Reading the interface between a minibinder and ribosomal protein bL9

The surface this binder covers on bL9, a protein of the bacterial large ribosomal subunit, is made of strands and their neighbouring loops. It runs from a leucine-rich loop, across strands that mix nonpolar and charged side chains, to a loop bearing an arginine and an aspartate.

Target sequence: MKVILKQAVPKVGKAGQLVKVKPGFARNFLFPKGMAVVADKGQIRALEARNARDASKLAETLAGAQAIAAKINGKTLRMEVKVGEGGRLFGAVTSQDIADQINKEFGVNVDKKDVALLLPIKRTGKYPIEIDMHRDVTMHMNVAVVDPTAEVVAEEEPAEAPAVAEAPEDEAVTEEA

The binder has 79 residues and three helices. Helix 1 lies against the leucine-rich loop, while helix 3 crosses the strands.

Starting design: SEVEELRRELRYELFKKYSEAPERVLERFWRRALRAGRREQRREGYTDQQMLYIAQYAFNNYYRQWERREERRGGGPRQ

This is the structural model for those sequences.
């Protein structure tokens, strides 16, 4: 009998693993304790859906943060906006807006809290924005806030973080008073 | 002005976010971040508003370095 484990079972398998077991063991031990379910089409689909959700949670781990960095670090994110007088936005570009656009364009799962933007962007321009998902993974994007009605067509080259940001690692703030 | 207001708000939000560090240390980070931002502004021709976002980026890096040093020096490992 094939079953999908809901948790690690010693000498049987790990959580989420499809394993073959004796029917009596499944019926008398695994099922009553909620440790496994029958591996039918519905349960396999449920497993696949759960695995997709778990993949989105990997962004909170080191490996997940590194995988996201490989896709987005140093890239330019184009934010199309409407501007009013003097190049001022009708609204503002928030960390939520940036996260949503990153997720849409790059197919990743960045949360608004991961976008290190304390104050909304209220003008057009290019802004280096840090994406902070893991203390050991540093990544940034160049957010290009543009008004498409201005008819300014420029292919933005990916830009690195400003040199000042990398320099602080060598100039640790350790001045002796 | 609008830039000076943004600067004051950014300083306030940074000090609030990183309040675990002593205020004297945060003042040092802020002063250094502004100098670094102004240097990049002169070098690259950034606007005053862009300079402040560069300063925020620099401040975050100064704090991260300080946090790692504090963990090694006296706090022991914290998750």
């Amino acid at each position: 009998m094939k079953v999908i484990l809901k948790q690690a079972v010693p000498k049987v398998g790990k959580a989420g693993q499809l394993v073959k077991v004796k029917p009596g063991f499944a019926r008398n031990f695994l099922f009553p304790k909620g440790m496994a379910v029958v591996a039918d089409k519905g349960q396999i689909r449920a497993l696949e859906a759960r695995n997709a959700r778990d993949a989105s949670k990997l962004a909170e781990t080191l490996a997940g943060a590194q995988a996201i960095a490989a896709k987005i670090n140093g890239k330019t994110l184009r934010m199309e906006v409407k501007v009013g007088e003097g190049g001022r936005l009708f609204g503002a570009v928030t960390s939520q807006d940036i996260a949503d656009q990153i997720n849409k364009e790059f197919g990743v799962n960045v949360d608004k809290k991961d976008v290190a933007l304390l104050l909304p962007i209220k003008r057009t321009g290019k802004y280096p924005i840090e994406i902070d998902m893991h203390r050991d993974v540093t990544m940034h994007m160049n957010v290009a806030v543009v008004d498409p009605t201005a008819e300014v067509v420029a292919e933005e080259e990916p830009a690195e973080a400003p040199a000042v940001a990398e320099a602080p690692e060598d100039e640790a703030v350790t001045e002796e008073a | 002005s609008e830039v000076e207001e943004l600067r004051r708000e950014l300083r306030y939000e940074l000090f609030k976010k990183y309040s675990e560090a002593p205020e004297r240390v945060l003042e040092r980070f802020w002063r250094r971040a502004l100098r670094a931002g102004r240097r990049e502004q002169r070098r690259e021709g950034y606007t005053d508003q862009q300079m402040l976002y560069i300063a925020q980026y620099a401040f975050n890096n100064y704090y991260r370095q300080w946090e790692r040093r504090e963990e090694r020096r006296g706090g022991g490992p914290r998750q």

All structures and binding effects here are computed, and it would take experiments to confirm them. Each trial mutates the current lead, meaning the best design so far, and is compared with it.

Trial 1. F29S replaces a helix 2 phenylalanine that has no lasting contact with the target. The change seems to do nothing to predicted binding, and is not kept. Serine also stays clear of the target, which probably explains the indifference, although binder Y57 loses touch with target A161.

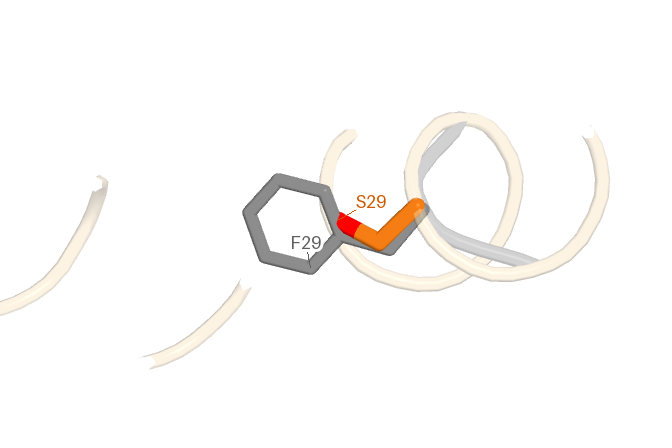
F29S is shown with the old side chain gray and the new one orange; target residues, blue in close-ups, are too distant to appear. Dashes in these pictures mark polar contacts in a single prediction; the discussion ignores those that don't recur across predictions.

Trial 2. Q56Y and Q65E alter helix 3, where Q56 hydrogen-bonds to the backbone of target A116 and Q65 grazes target E171 and A172. When it comes to this pair, predicted binding gets worse. The variant cannot be placed reliably on the target. Tyrosine may fit poorly where glutamine met the backbone, but either mutation could be responsible.

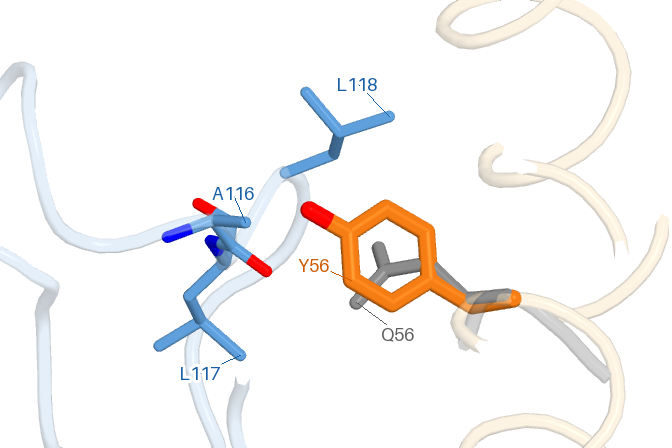
Q56Y is overlaid on the earlier pose beside target A116, L117 and L118.

Trial 3. L10Y and K17Y put tyrosines on helix 1, where L10 rests against target L118 and L119, and K17 brushes L118. As far as modelled binding goes, the pair is detrimental. No dependable pose emerges. An aromatic ring might crowd the target's leucines, though the two effects cannot be separated.

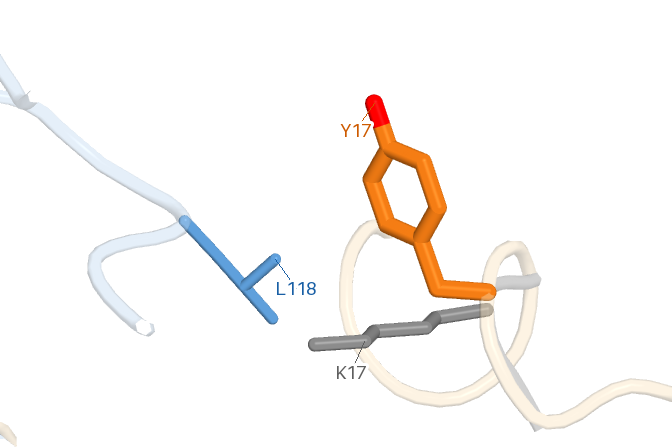
K17Y is overlaid on the earlier pose beside target L118.

Trial 4. R64E reverses the charge of a helix 3 arginine that forms a salt bridge with target E130. The change seems to hurt predicted binding. Its new contacts are uncertain, but glutamate probably turns an attraction into repulsion between acidic side chains.

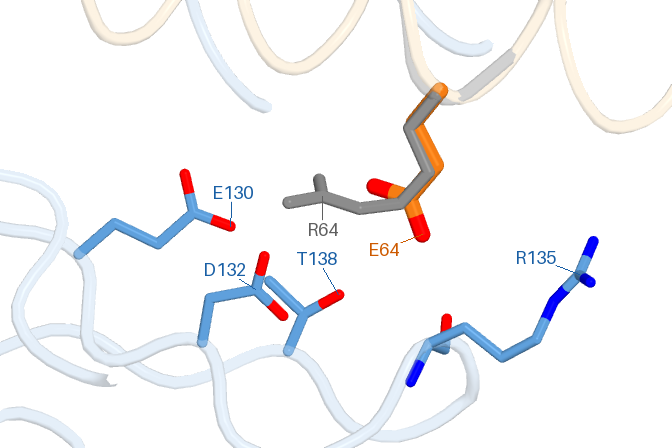
R64E is overlaid on the earlier pose near target E130, D132, R135 and T138.

Trial 5. R68E, a turn farther along, replaces an arginine that pairs with target D136 and hydrogen-bonds to the backbone of target R135. Now, with this mutation, computed binding gets worse. The pose is unresolved. A likely reason is that charged glutamate can neither complement aspartate nor donate a hydrogen bond.

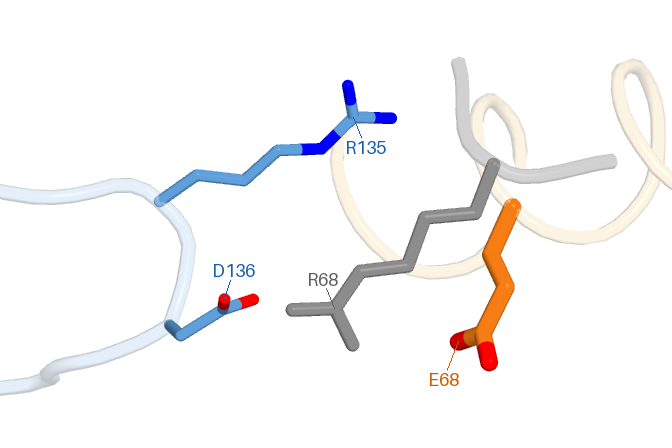
R68E is shown with target R135 and D136.

Trial 6. R64E returns alongside R78Q. Binder R64 pairs with target E130, while R78, in the binder's tail, only skims target R135. For predicted binding, the combination is detrimental, and it yields no trustworthy placement. Since R64E hurts alone, that charge reversal may be explanation enough.

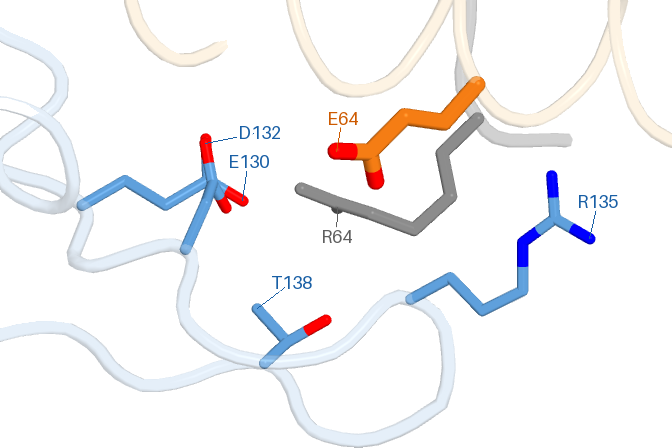
R64E is shown with target E130, D132, R135 and T138.

Trial 7. Q56Y is now combined with E71D. Binder Q56 bonds to the backbone of target A116, and E71, late in helix 3, forms a salt bridge with target R135. The changes seem to hurt modelled binding, and leave the pose uncertain. Suspicion falls on Q56Y, shared with trial 2, but the shorter aspartate might also struggle to reach R135.

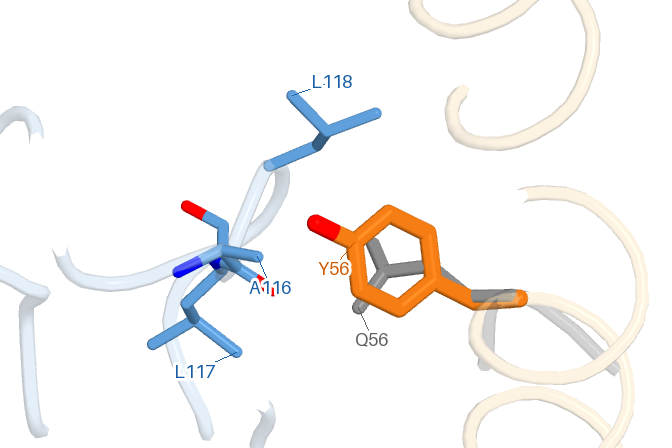
Q56Y is laid onto the earlier pose next to target A116, L117 and L118.

Trial 8. Q50W enlarges a residue early in helix 3 that lies against target Y127 and hydrogen-bonds to the backbone of target K126. When it comes to Q50W, predicted binding gets worse. No clear arrangement is found, but tryptophan is plausibly too bulky this close to the strand.

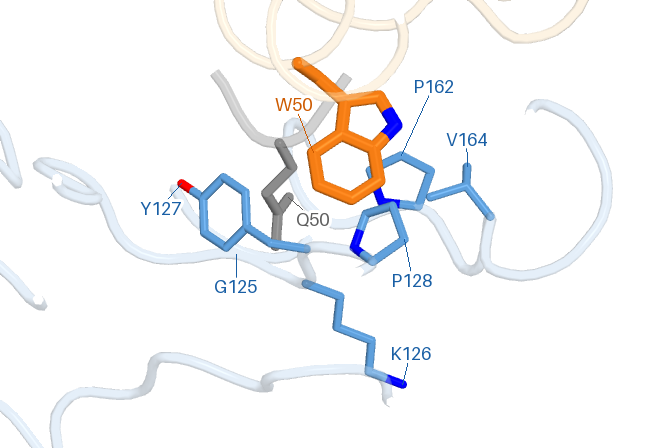
Q50W is shown with target residues including K126, Y127 and P128.

Trial 9. R28K swaps one positive side chain for another at a helix 2 position with no persistent target contact. As far as computed binding goes, it is neutral. Lysine reaches target E171 and binder Y57 parts from target A161, but neither difference appears to matter much.

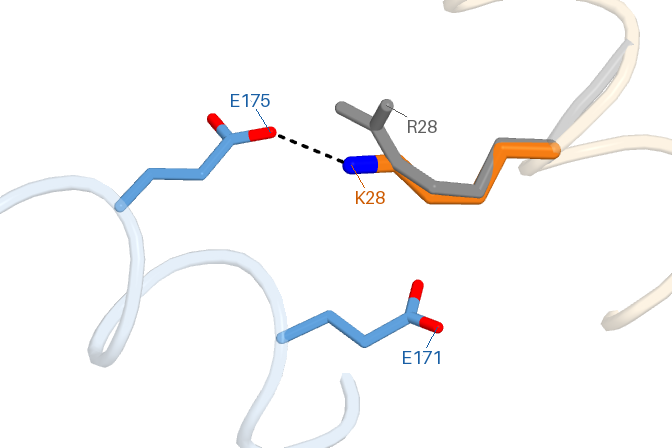
R28K is shown in the new pose with target E171 and E175.

Trial 10. L6E puts a charge on helix 1 where leucine leans on target L119. The change seems to do nothing to predicted binding, so the starting design is still the current lead. The binder shifts, leaving E6 in faint contact with target L119 and K122. Binder Y57 gains contact with target I129, while binder Q56 loses its bond to target A116; these effects may offset each other.

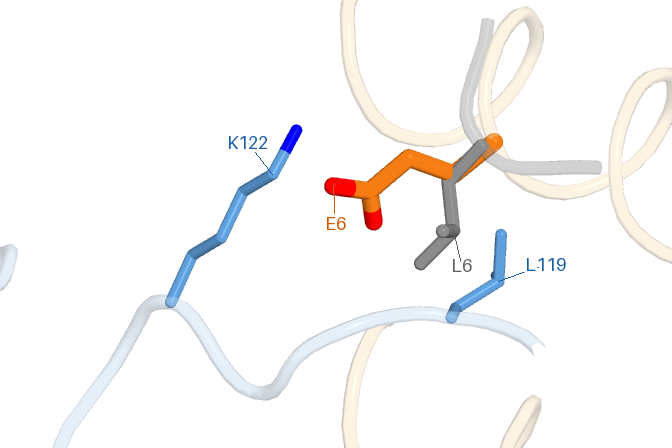
L6E is shown with target L119 and K122.

Trial 11. E40Y and Y53W come together. E40, on helix 2, touches target V164. Y53, on helix 3, nestles among target L117, I121 and Y127 and hydrogen-bonds to the backbone of L119 and P120. Now, with this pair, modelled binding gets worse, and the pose is undetermined. Tryptophan is larger and lacks tyrosine's hydroxyl, so it could spoil that fit, though E40Y may contribute.

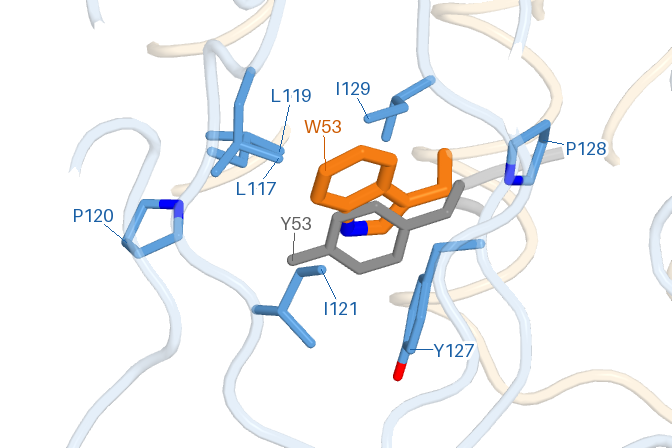
Y53W is shown with target residues including L117, L119, P120, I121 and Y127.

Trial 12. Y57I replaces a tyrosine in the middle of helix 3 that contacts target E130, H140, A161, P162 and A165. As far as predicted binding goes, it is strongly beneficial, and the variant becomes the current lead. In a shifted pose, isoleucine sits against target P128, I129, E130 and H140, while binder A36 and I54 let go of target V164 and P162, respectively. The compact, branched side chain probably lets the helix settle better onto the strands.

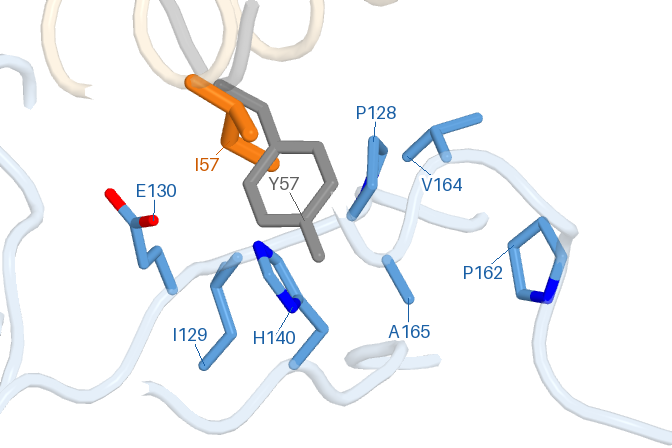
Y57I is shown with target residues including P128, I129, E130 and H140.

Trial 13. E70I removes a charge from a helix 3 position that does not regularly meet the target. The change seems to do nothing to computed binding, and is set aside. The pose moves, but isoleucine finds no stable partner either, suggesting that this position lies outside the interface.

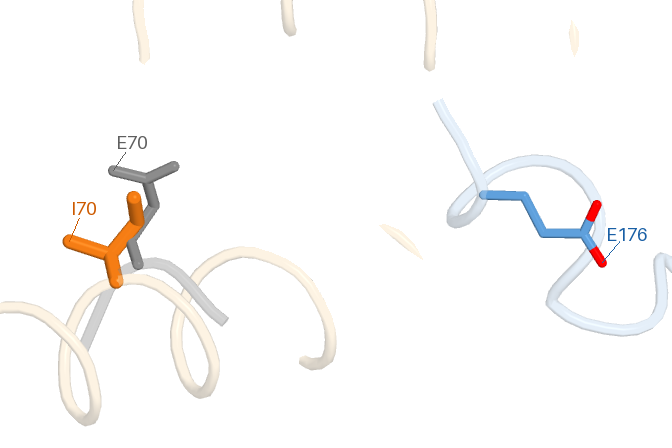
E70I is shown with target E176.

Trial 14. L10M and Q50A change the leucine resting on target L118 and L119 and the glutamine touching target Y127 and the K126 backbone. When it comes to this pair, predicted binding gets better, and both join the current lead. M10 retains the leucine contacts, and A50 keeps Y127 without the hydrogen bond. As the binder shifts, its Y46 meets target K126 and P128, and its Y53 loses packing against target L119. Flexible methionine, small alanine or both may permit a better fit.

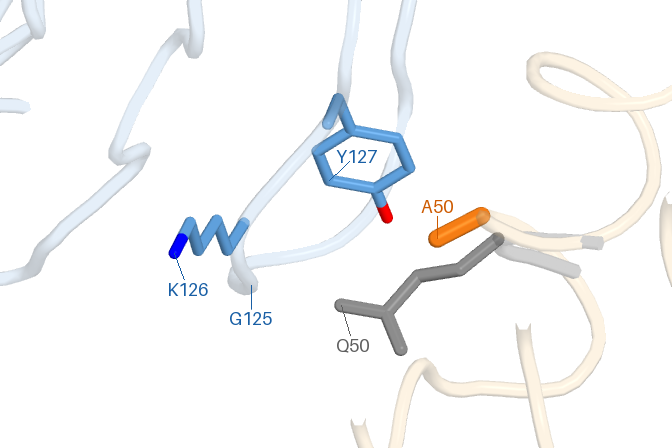
Q50A is shown with target G125, K126 and Y127.

Trial 15. E2W replaces a glutamate at the start of helix 1 that forms salt bridges with target R88 and R123. For modelled binding, it is neutral, and the current lead stands. Tryptophan lies against R123 and binder Q49 picks up target Y127, so new packing may compensate for the lost charge pairing.

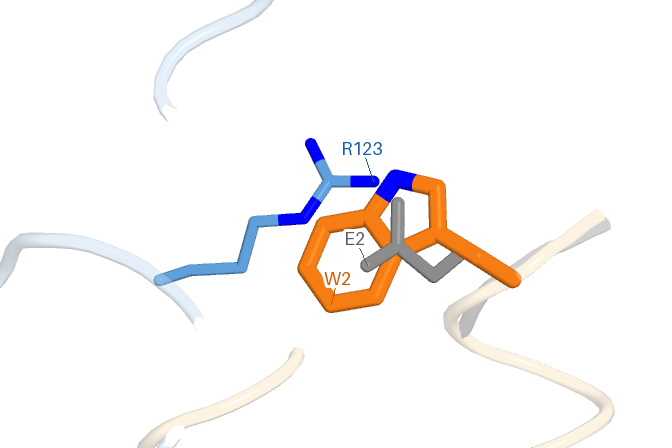
E2W is shown in the new pose with target R123.

Trial 16. I54A trims a helix 3 isoleucine that presses on target P128. The change seems to help predicted binding, and is carried into the current lead. Alanine hardly reaches P128, but binder E44 gains a salt bridge and a backbone hydrogen bond with target K126. Removing bulk here probably lets the end of helix 2 engage the target.

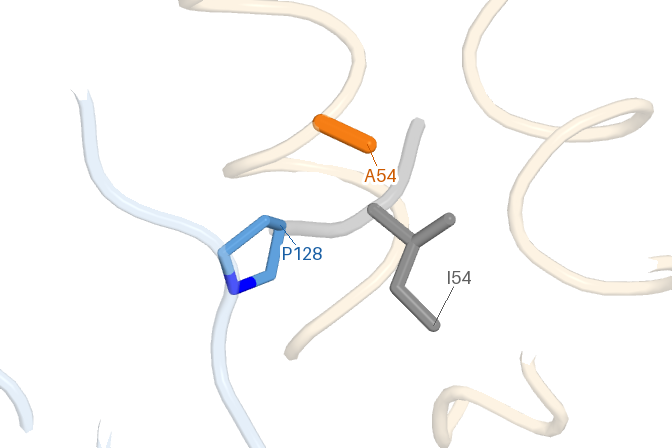
I54A is shown with target P128.

Trial 17. Q49V changes a glutamine early in helix 3 that sits against target R123. Now, with Q49V, computed binding stays where it was, and glutamine is retained. The pose adjusts and valine contacts target Y127 instead, apparently an even trade.

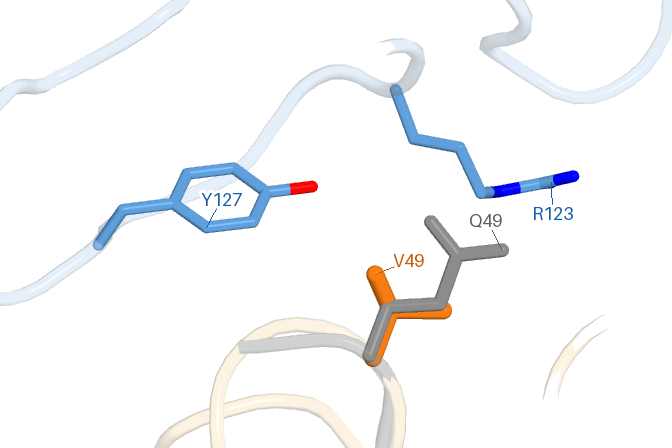
Q49V is shown in the new pose with target R123 and Y127.

Trial 18. R78E reverses the charge of a tail residue that has no consistent target contact in the current lead. As far as predicted binding goes, it is neutral, and is not adopted. Despite a shift in pose, glutamate also stays unengaged, so charge likely matters little here.

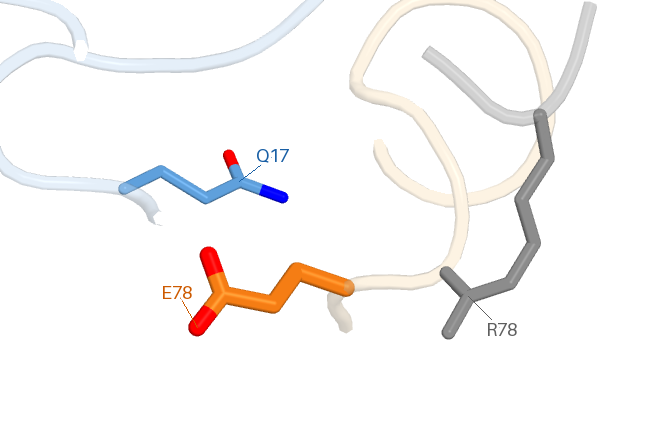
R78E is shown in the new pose with target Q17.

The best design overall comes from trial 16 and carries L10M, Q50A, I54A and Y57I. It is predicted to bind far better than the starting design, and its interface is modelled with confidence.

Final design: SEVEELRREMRYELFKKYSEAPERVLERFWRRALRAGRREQRREGYTDQAMLYAAQIAFNNYYRQWERREERRGGGPRQ

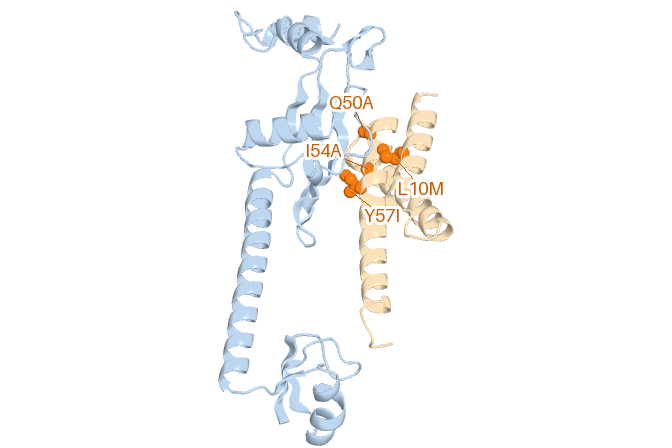
The final complex shows the target in pale blue and the binder in pale orange, with side chains that differ from the start as orange spheres.

For this target, the predictions favor a helix that presents compact side chains to the strands. The clearest preferences are isoleucine at binder position 57 and alanine at 54, each supported by a single mutation. Alanine at 50 fits the pattern, although its benefit cannot be separated from that of methionine at 10. Beside them, binder Y53 and Q56 hydrogen-bond to the backbone of the leucine-rich loop, while nonpolar M10 and L14 cover target L118.

Farther along helix 3, the predictions favor complementary charges: binder R64 facing target E130 and D132, and binder R68 facing target D136. Binder E71 also pairs with target R135, though it is never tested alone. The substitutions to avoid are glutamate at 64 or 68 and tryptophan at 50. Larger aromatics at 10, 53 and 56 deserve caution too, with evidence only from paired mutations.